Side-chain replacements in an antibody Fv designed against HypC

The target was the bacterial hydrogenase maturation factor HypC.

Target sequence: MCLAIPGRVLSTVGDDPLTRVARVDFGGIVKEINLAFTPEAEIGDYVLVHVGFAITVIDEAEAARVFEHLERIGEIEAELESGPAS

Starting Fv, numbered sequentially along each chain: VH: EVQLVQSGAEVKKPGASVKVSCKASGYTFTFYDIHWVRQAPGQGLEWIGGILTNGSFIIYRRKFQGRVTMTADTSTSTVYMELSSLRSEDTAVYYCAREDIYPFEYWGQGTLVTVSS VL: DVQVTQSPSSLSASVGDRVTITCRSSQSAEDFNGDNYLSWYLHKPGKAPQLLIYEASNRASGVPDRFSGSGSGTDFTLTISSLQPEDFATYYCMQELIENSTFGQGTKVEIK

A model of the two together, with the target as the first chain:
């Protein structure tokens, strides 16, 4: 999974930067994410994830903008699916 | 509607460089990765690399490391792939593709690059 | 580095046949959560590739239910339960890892 959905770091496990993992919340779905590429990630931070790895840490304002965008797309797609097109 | 529109066909000589563009529309450009994939005549698909368009993450296939550069221009919602030191085996159709929840669901139309003497 | 091998490289089949294509990788596609980052594509000359299956077994939007994917770890299968005229194409698996994405060499499905 490579996508721009931010996840919020809930907890971390491990002391070794190369094996440190996080439990990350993606809007209610929690997944284990490898922090090897983002050793600076802390509890409460937002991260973008690619194929099970956090690839960047983003601030709360940027995360909010992404969440707002995803909500609009989801609403638009739902309306299109329920409309005149099959 | 998500669209990826690529620049037109190119003819180049060996040793030159080519820069192919991929203009995105219908979505928020900086939220998604753009990847490049090529197919040489009679060959399979070959992944070249990918870029998170906010500039924070770029990855190239090792084979192309040192010859490929990917950049993104957020003001025009355009990704570029530049391939240098061209050889005849670089003749291929080059595709850009967007990755999101689904890998490579949206593709550009392809750009034929021909390298000949 | 990562080797992704499809079998067979080509096959001939008739409309209505069941077709099975395998994909084997030298490195596991599975992450901590049990998600397998392996996808299947259909490709016809002159057209962009079309996503069929993502995360090993999920059909992409608009893909007919005759297409199914299975497998985990290093071994994966695409099945077409009843081949249709529009299904004659070249099929590719792709494994996505953080530092590299690798296509299989392709399987050409031809009309018998």
């Amino acid at each position: 999974m490579c996508l721009a959905i931010p996840g919020r770091v809930l907890s971390t496990v491990g002391d070794d930067p190369l094996t440190r993992v996080a439990r990350v919340d993606f809007g209610g779905i929690v997944k284990e994410i490898n922090l090897a590429f983002t050793p600076e990630a802390e509890i409460g931070d937002y991260v973008l994830v690619h194929v099970g790895f956090a690839i960047t840490v983003i601030d709360e304002a940027e995360a909010a903008r992404v969440f707002e965008h995803l909500e609009r797309i989801g609403e638009i797609e739902a309306e299109l699916e329920s409309g005149p097109a099959s | 509607e998500v669209q990826l529109v690529q620049s037109g066909a190119e003819v180049k000589k060996p040793g030159a460089s080519v820069k192919v563009s991929c203009k995105a529309s219908g979505y928020t450009f900086t939220f998604y990765d753009i990847h490049w994939v090529r197919q040489a005549p009679g060959q399979g698909l070959e992944w070249i690399g990918g870029i998170l368009t906010n500039g924070s993450f770029i990855i190239y296939r090792r084979k192309f490391q040192g010859r490929v550069t990917m950049t993104a221009d957020t003001s025009t919602s355009t990704v570029y792939m530049e391939l240098s030191s061209l050889r005849s085996e670089d003749t291929a159709v080059y595709y850009c593709a967007r990755e999101d929840i689904y890998p490579f669901e949206y593709w550009g139309q392809g750009t034929l690059v021909t390298v000949s003497s | 580095d990562v080797q992704v091998t499809q079998s067979p490289s080509s096959l001939s089949a008739s409309v209505g046949d069941r077709v099975t294509i395998t994909c084997r990788s030298s490195q596991s596609a599975e992450d901590f959560n049990g998600d397998n980052y392996l996808s299947w594509y259909l490709h016809k000359p002159g057209k962009a590739p079309q996503l069929l299956i993502y995360e090993a077994s999920n059909r992409a939007s608009g893909v007919p239910d005759r297409f199914s994917g299975s497998g985990s770890g290093t071994d994966f299968t695409l099945t077409i339960s009843s081949l249709q005229p529009e299904d004659f194409a070249t099929y590719y698996c792709m494994q996505e890892l953080i530092e590299n994405s690798t296509f299989g060499q392709g399987t050409k499905v031809e009309i018998k």

All structures and outcomes described here were predicted by computer, and none was measured in an experiment.

The first variant put E96Y into light-chain CDR-L3, and predicted binding was far weaker than for the starting design, which remained the incumbent. The glutamate had formed a hydrogen bond with target H50 and rested against target V51. With tyrosine there, the Fv could not be placed reliably on the target, so the cause could only be inferred: a large, rigid ring may not have fitted beside those residues.

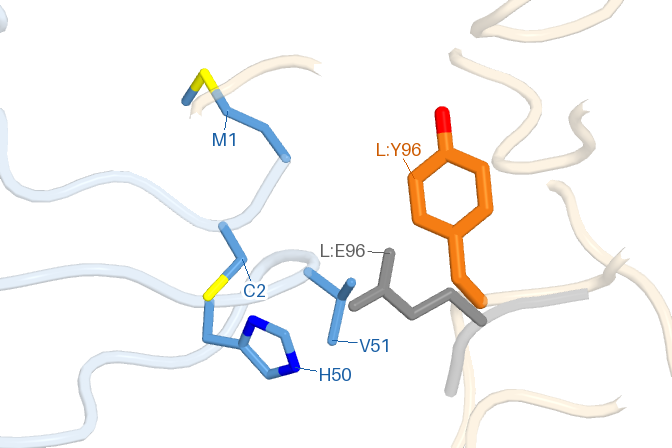
Light-chain E96Y is laid onto the incumbent's pose near target M1, C2, H50 and V51, with the old side chain in gray, the new one in orange and target residues in blue. Here and below, any dashes link polar atoms that lie close in one sampled model; the text goes by what most predictions agree on, which may be fewer bonds.

Replacing neighbouring CDR-L1 residues with light-chain F32S and N33F made predicted binding much weaker. In the incumbent, F32 lay against target V21, E32 and N34, while N33 contacted target K31 and E32 and hydrogen-bonded to the E32 backbone. The variant had no dependable pose. Serine offers less surface than a ring, and a phenylalanine side chain cannot make the asparagine's hydrogen bond, so either replacement could have been responsible.

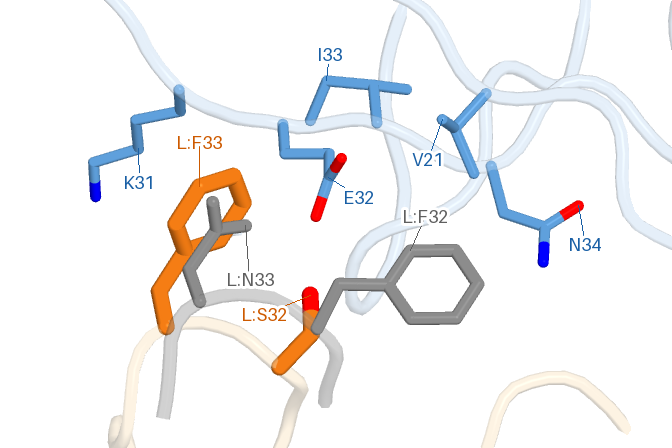
Light-chain F32S and N33F are shown with target V21, K31, E32, I33 and N34.

With light-chain E96L, predicted binding was about the same, and the incumbent stayed. Leucine gave up the hydrogen bond to target H50 but sat against both H50 and V51. The pose shifted, heavy-chain E99 gained a hydrogen bond to target H50, and light-chain F32 lost contact with target V21. Position 96 evidently did not require a charge, perhaps because the heavy chain could supply the histidine's partner. This suggested that tyrosine's difficulty had been its size or shape.

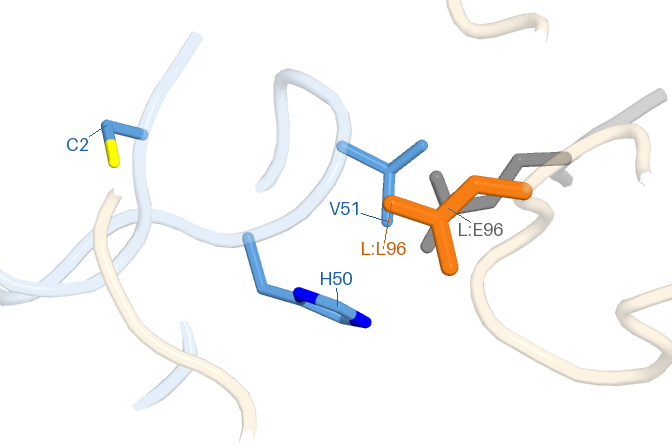
Light-chain E96L appears beside target C2, H50 and V51.

The next variant combined light-chain F32K and N33Q, and its predicted binding was far weaker. No trustworthy arrangement of the complex emerged. Lysine put a flexible, charged chain where a ring had covered target V21, E32 and N34. Glutamine kept the amide of asparagine but held it farther out, which may have spoiled the hydrogen bond to the target E32 backbone. The effects could not be separated.

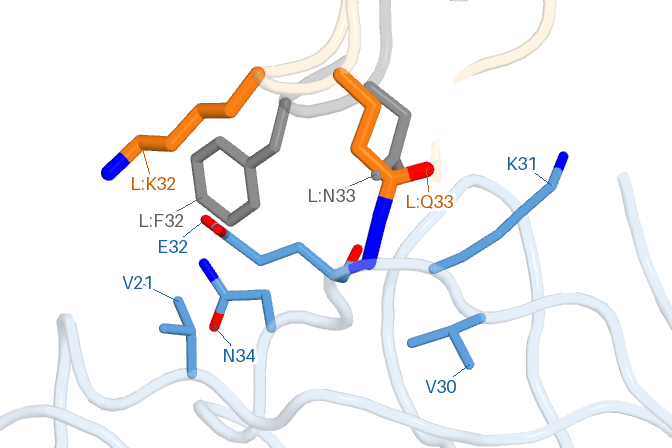
Light-chain F32K and N33Q are drawn with target V21, V30, K31, E32 and N34.

Predicted binding was also much weaker when heavy-chain F31Y accompanied light-chain N33F. Heavy-chain F31, in CDR-H1, had leaned on target R65, V66 and H69, along a helical stretch. The variant's pose was too uncertain to show how the added hydroxyl fared there. Light-chain N33F had now appeared in two poor variants, which cast suspicion on it without clearing F31Y.

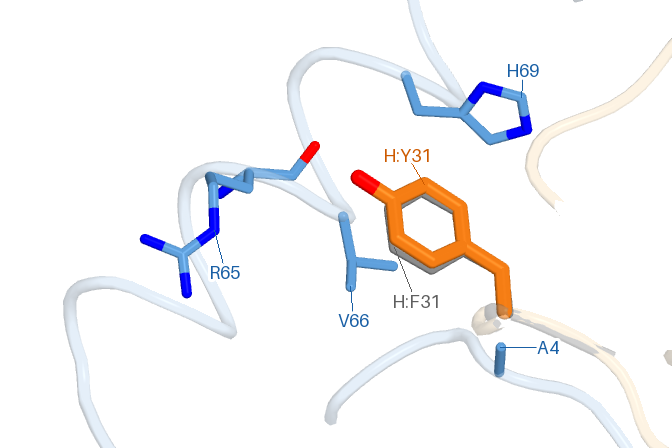
Heavy-chain F31Y is laid onto the incumbent's pose near target A4, R65, V66 and H69.

Light-chain Y37S, a single replacement in CDR-L1, gave weaker predicted binding. The tyrosine had lain against target M1 and V51, and without it the Fv had no well-defined placement. Serine keeps a hydroxyl, but it was probably too short and polar to cover those hydrophobic side chains.

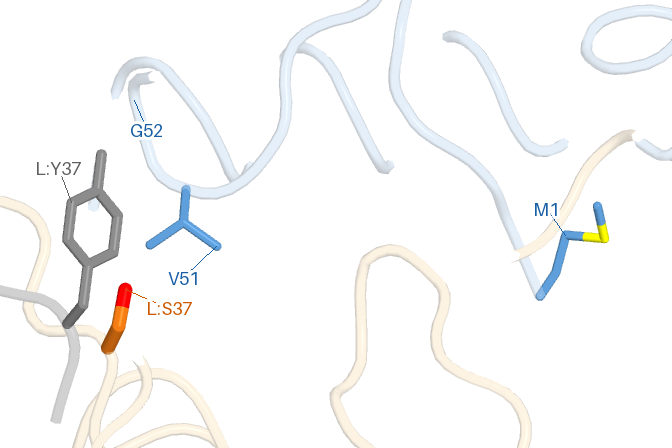
Light-chain Y37S is shown near target M1, V51 and G52.

Light-chain F32Y left predicted binding essentially unchanged and was not adopted. Tyrosine met target V21, E32 and N34 just as phenylalanine had. Elsewhere, heavy-chain D33 came against target L3 and heavy-chain I101 against target E75, while heavy-chain D100 drew close to the like charge of E75. These changes may have offset one another, and the extra hydroxyl brought no evident benefit.

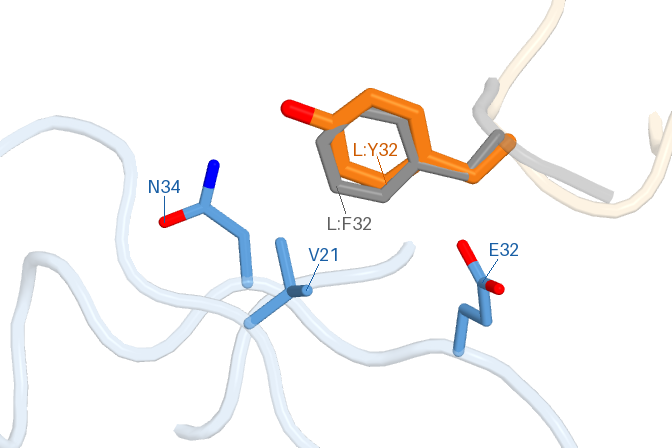
Light-chain F32Y appears with target V21, E32 and N34.

Removing a CDR-L3 side chain with light-chain L97G made little difference to predicted binding. Leucine had only grazed target V51, and glycine did likewise. Light-chain Y37 gained a hydrogen bond to the backbone of target G52, but the variant did not displace the incumbent. The leucine side chain appeared to contribute little to the interface.

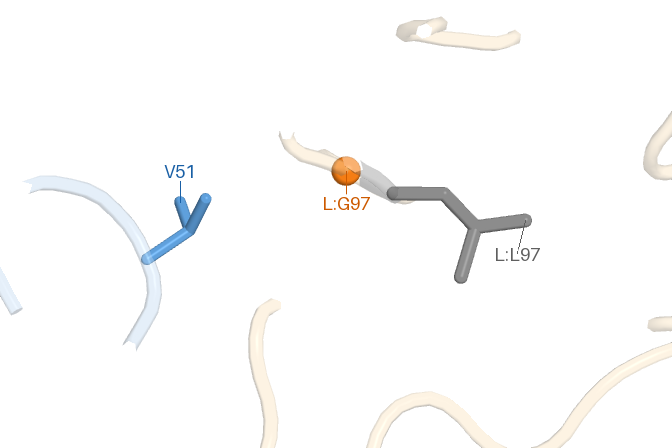
Light-chain L97G is drawn next to target V51.

For heavy-chain T28H, in CDR-H1, predicted binding was again level with the incumbent's. Threonine and histidine each had only marginal contact with target H69, as might be expected of a position at the rim of the interface. Threonine was retained.

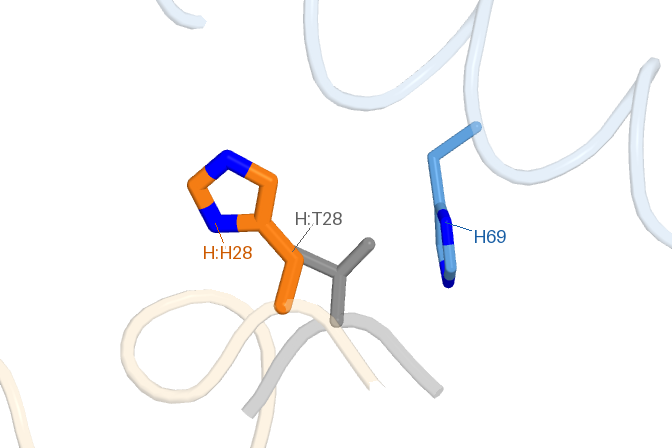
Heavy-chain T28H is shown beside target H69.

Pairing light-chain Y37R with light-chain I98V produced far weaker predicted binding. In the incumbent, I98 of CDR-L3 was nestled among target F37, H50, V51 and F53, and Y37 covered target M1 and V51. The variant gave no reliable pose to inspect. Valine may have left a gap in this largely nonpolar patch, and arginine may have brought an unwelcome charge to it, but neither was tested alone.

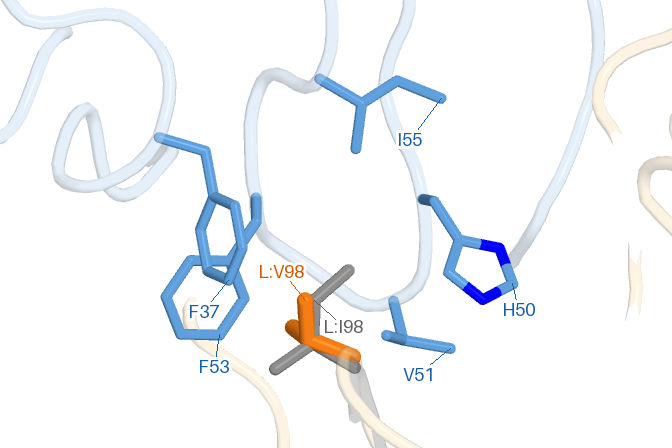
Light-chain I98V is laid onto the incumbent's pose among target F37, H50, V51, F53 and I55.

Heavy-chain L52N together with light-chain Y37L likewise made predicted binding much weaker. L52, in CDR-H2, had brushed target L48, I55 and T56, and the variant's contacts could not be assigned with confidence. Asparagine may have been too polar for that surface, or leucine a poor substitute for the ring against target M1 and V51. Every variant lacking light-chain Y37 had fared worse, although only Y37S isolated the position.

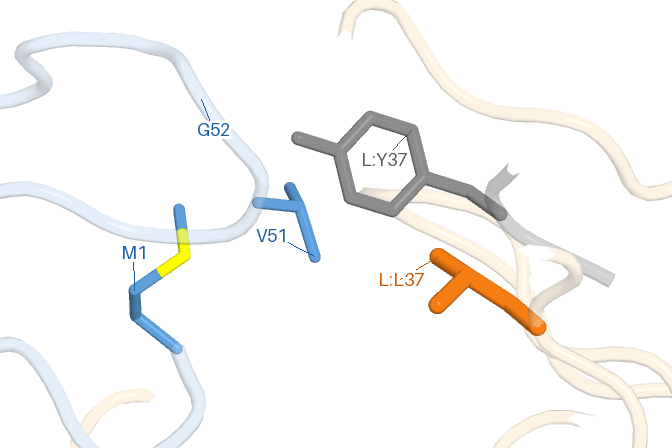
Light-chain Y37L appears with target M1, V51 and G52.

Heavy-chain I101F was combined with light-chain F32S, and predicted binding was stronger. In CDR-H3, I101 had contacted target L3, whereas the larger phenylalanine reached target A4 and L70. Light-chain S32 exchanged the ring's contacts for a hydrogen bond with target E32, and light-chain Y37 gained one to the target G52 backbone. The benefit could have come from the hydrophobic reach, the polar contacts or both. Since serine was acceptable here, N33F looked the likelier problem in the earlier F32S pairing. This variant became the incumbent, carrying both replacements forward.

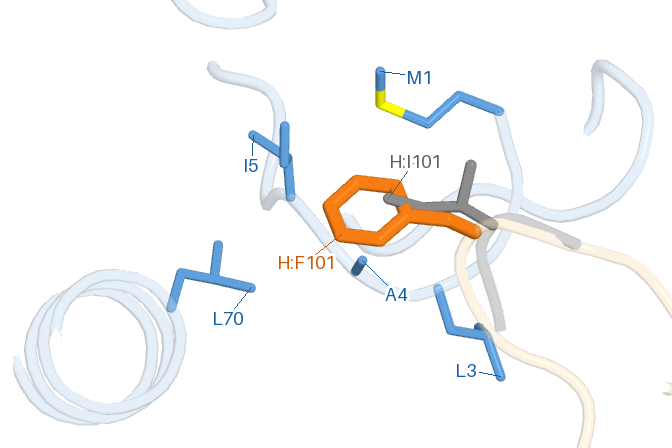
Heavy-chain I101F is shown with target M1, L3, A4, I5 and L70.

Against the new incumbent, heavy-chain S56D with light-chain E55L yielded about the same predicted binding. In CDR-H2, aspartate preserved the serine's hydrogen bond to target T56 and fitted more closely against it. In CDR-L2, E55 had hydrogen-bonded to the backbone of target M1, while leucine found no lasting partner. Heavy-chain F101 also parted from target A4 and L70, and light-chain S32 lost its bond to target E32. The contacts did not explain why these losses cost so little. Neither replacement was kept.

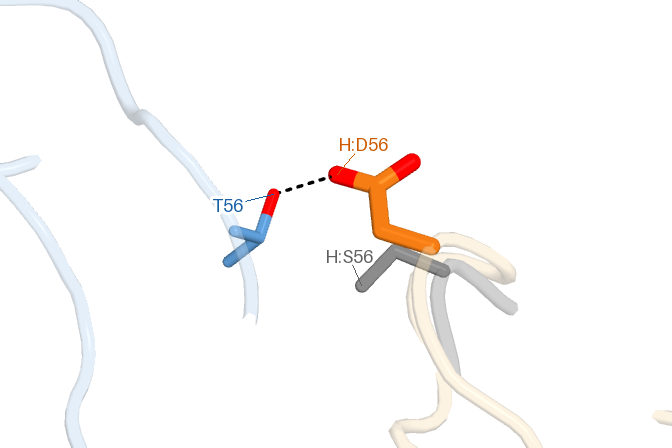
Heavy-chain S56D is drawn beside target T56.

Light-chain N33Y on its own made predicted binding far weaker. The asparagine had fitted against target K31 and E32 and bonded to the E32 backbone, and with tyrosine no credible pose was found. Taken with the phenylalanine and glutamine variants, this suggested that the site needed a short amide, since a hydrogen bond to backbone leaves little freedom in distance or angle.

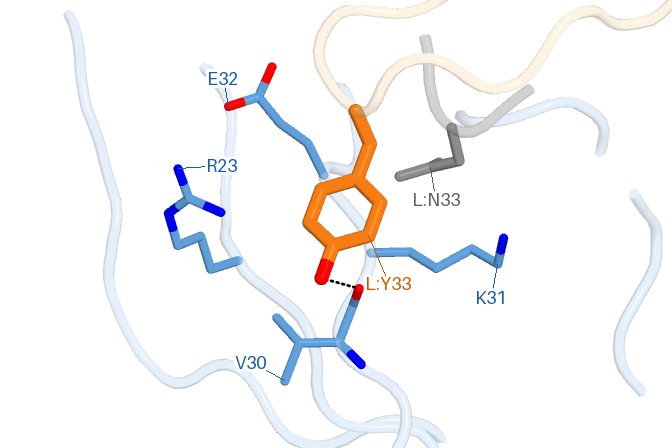
Light-chain N33Y appears near target R23, V30, K31 and E32.

Predicted binding became weaker with light-chain D35N, also in CDR-L1. The aspartate had formed a salt bridge with target K31, and the variant's placement was uncertain. Asparagine has nearly the same size and shape, so the missing negative charge was the most plausible cause.

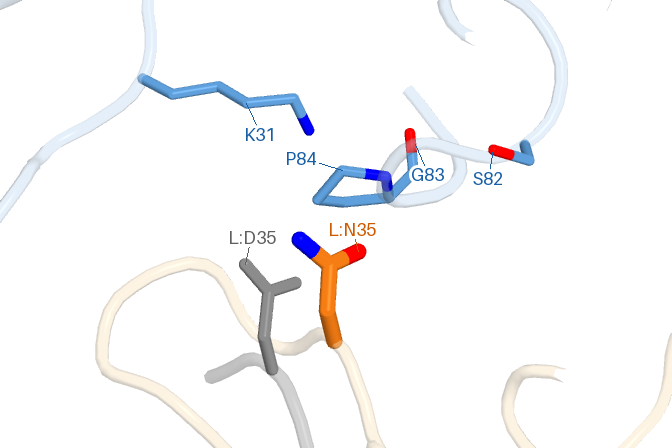
Light-chain D35N is shown with target K31, S82, G83 and P84.

Heavy-chain F101Y brought no appreciable change in predicted binding. Tyrosine stayed against target A4 but lacked the phenylalanine's contact with target L70. Either aromatic ring seemed to serve, which implied that the L70 contact was not essential. The incumbent kept phenylalanine.

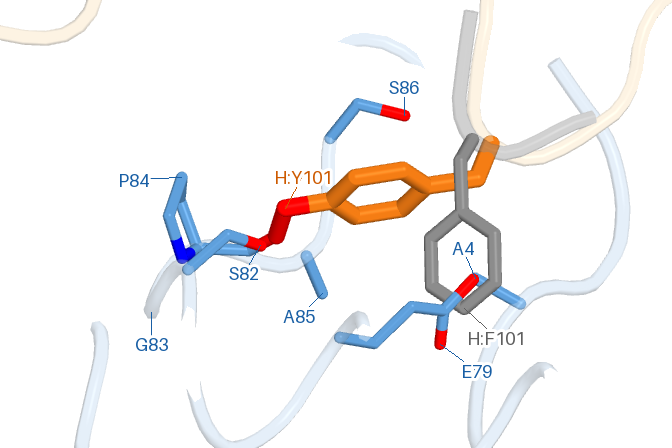
Heavy-chain F101Y is drawn with target A4, E79 and the stretch from S82 to S86.

With heavy-chain T53F, in CDR-H2, predicted binding was stronger. Threonine had made no consistent contact, whereas phenylalanine settled against L48 and I55 on the target's strands. The pose shifted: heavy-chain L52 left target T56 and pressed against H50 and I55, and light-chain E96 closed on target H50. Heavy-chain F31 lost target R65, and heavy-chain Y32 no longer rested against target H69. Better coverage of the hydrophobic strand surface probably outweighed those losses, and the variant became the incumbent.

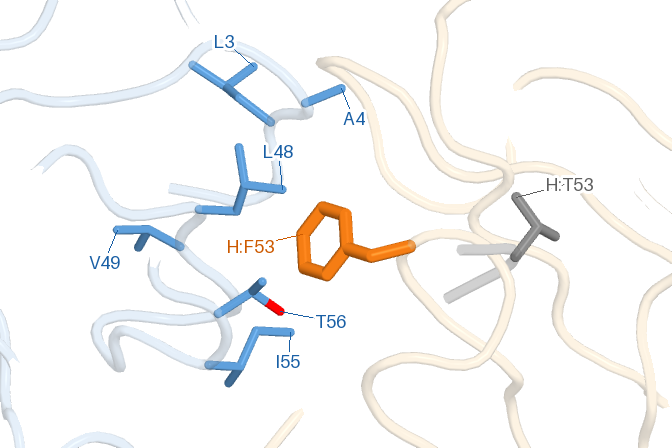
Heavy-chain T53F is shown near target L3, A4, L48, V49, I55 and T56, with the previous binder laid onto the new pose.

Heavy-chain D33I, in CDR-H1, gave stronger predicted binding than that incumbent and was kept. The aspartate had lacked a steady partner, while isoleucine lay against target L3 and H50, where a nonpolar side chain was plausibly better suited than a charge. The pose moved again, bringing heavy-chain F31 against target I58 and allowing a hydrogen bond between the backbones of heavy-chain D100 and target L3. Heavy-chain L52 lost target H50, and heavy-chain F53 lost target L48 and I55, so the contacts that accompanied one gain did not all survive the next.

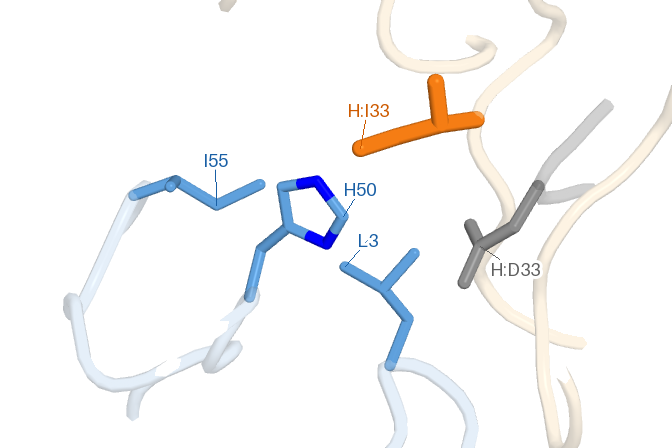
Heavy-chain D33I appears with target L3, H50 and I55.

That variant was the best overall, carrying heavy-chain D33I, T53F and I101F and light-chain F32S. Its predicted binding was far stronger than the starting design's, and its interface was modelled with moderate confidence.

Final Fv: VH: EVQLVQSGAEVKKPGASVKVSCKASGYTFTFYIIHWVRQAPGQGLEWIGGILFNGSFIIYRRKFQGRVTMTADTSTSTVYMELSSLRSEDTAVYYCAREDFYPFEYWGQGTLVTVSS VL: DVQVTQSPSSLSASVGDRVTITCRSSQSAEDSNGDNYLSWYLHKPGKAPQLLIYEASNRASGVPDRFSGSGSGTDFTLTISSLQPEDFATYYCMQELIENSTFGQGTKVEIK

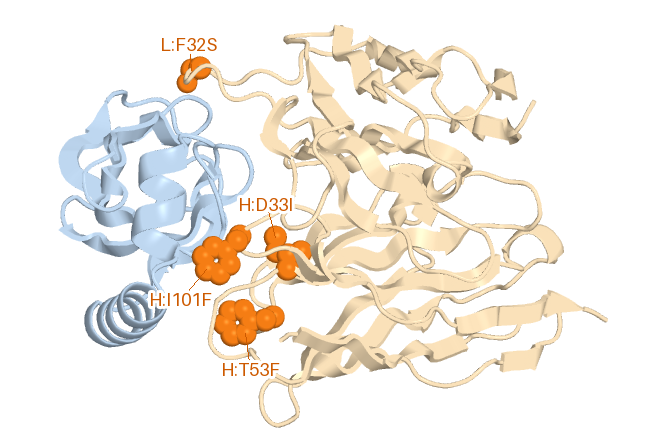
The whole final complex is shown with the target in pale blue, the binder in pale orange and the side chains that differ from the start as orange spheres.

On the heavy chain, the predictions favored hydrophobic side chains facing HypC's N-terminal loop and the nearby strands and helix. These included isoleucine at 33 against target L3 and H50, and an aromatic ring at 101 against target A4. Phenylalanine at 53 helped when introduced, although its role in the final pose was unclear. Heavy-chain F31 lay among target P6, L48, I58, E62 and V66, and heavy-chain L52 and F57 flanked target I55, but none of these was varied alone.

On the light chain, the predictions favored keeping a short amide at 33 for the target E32 backbone, a negative charge at 35 for target K31, and tyrosine at 37 for target V51 and G52. Isoleucine at 98 filled the patch of target F37, H50, V51 and F53, though it was tested only in a pair. Light-chain position 96 accepted glutamate or leucine, and position 32 accepted phenylalanine, tyrosine or, alongside heavy-chain F101, serine. The light-chain changes to avoid, by these predictions, were a bulky ring at 33 or 96, removal of the charge at 35 and loss of the ring at 37.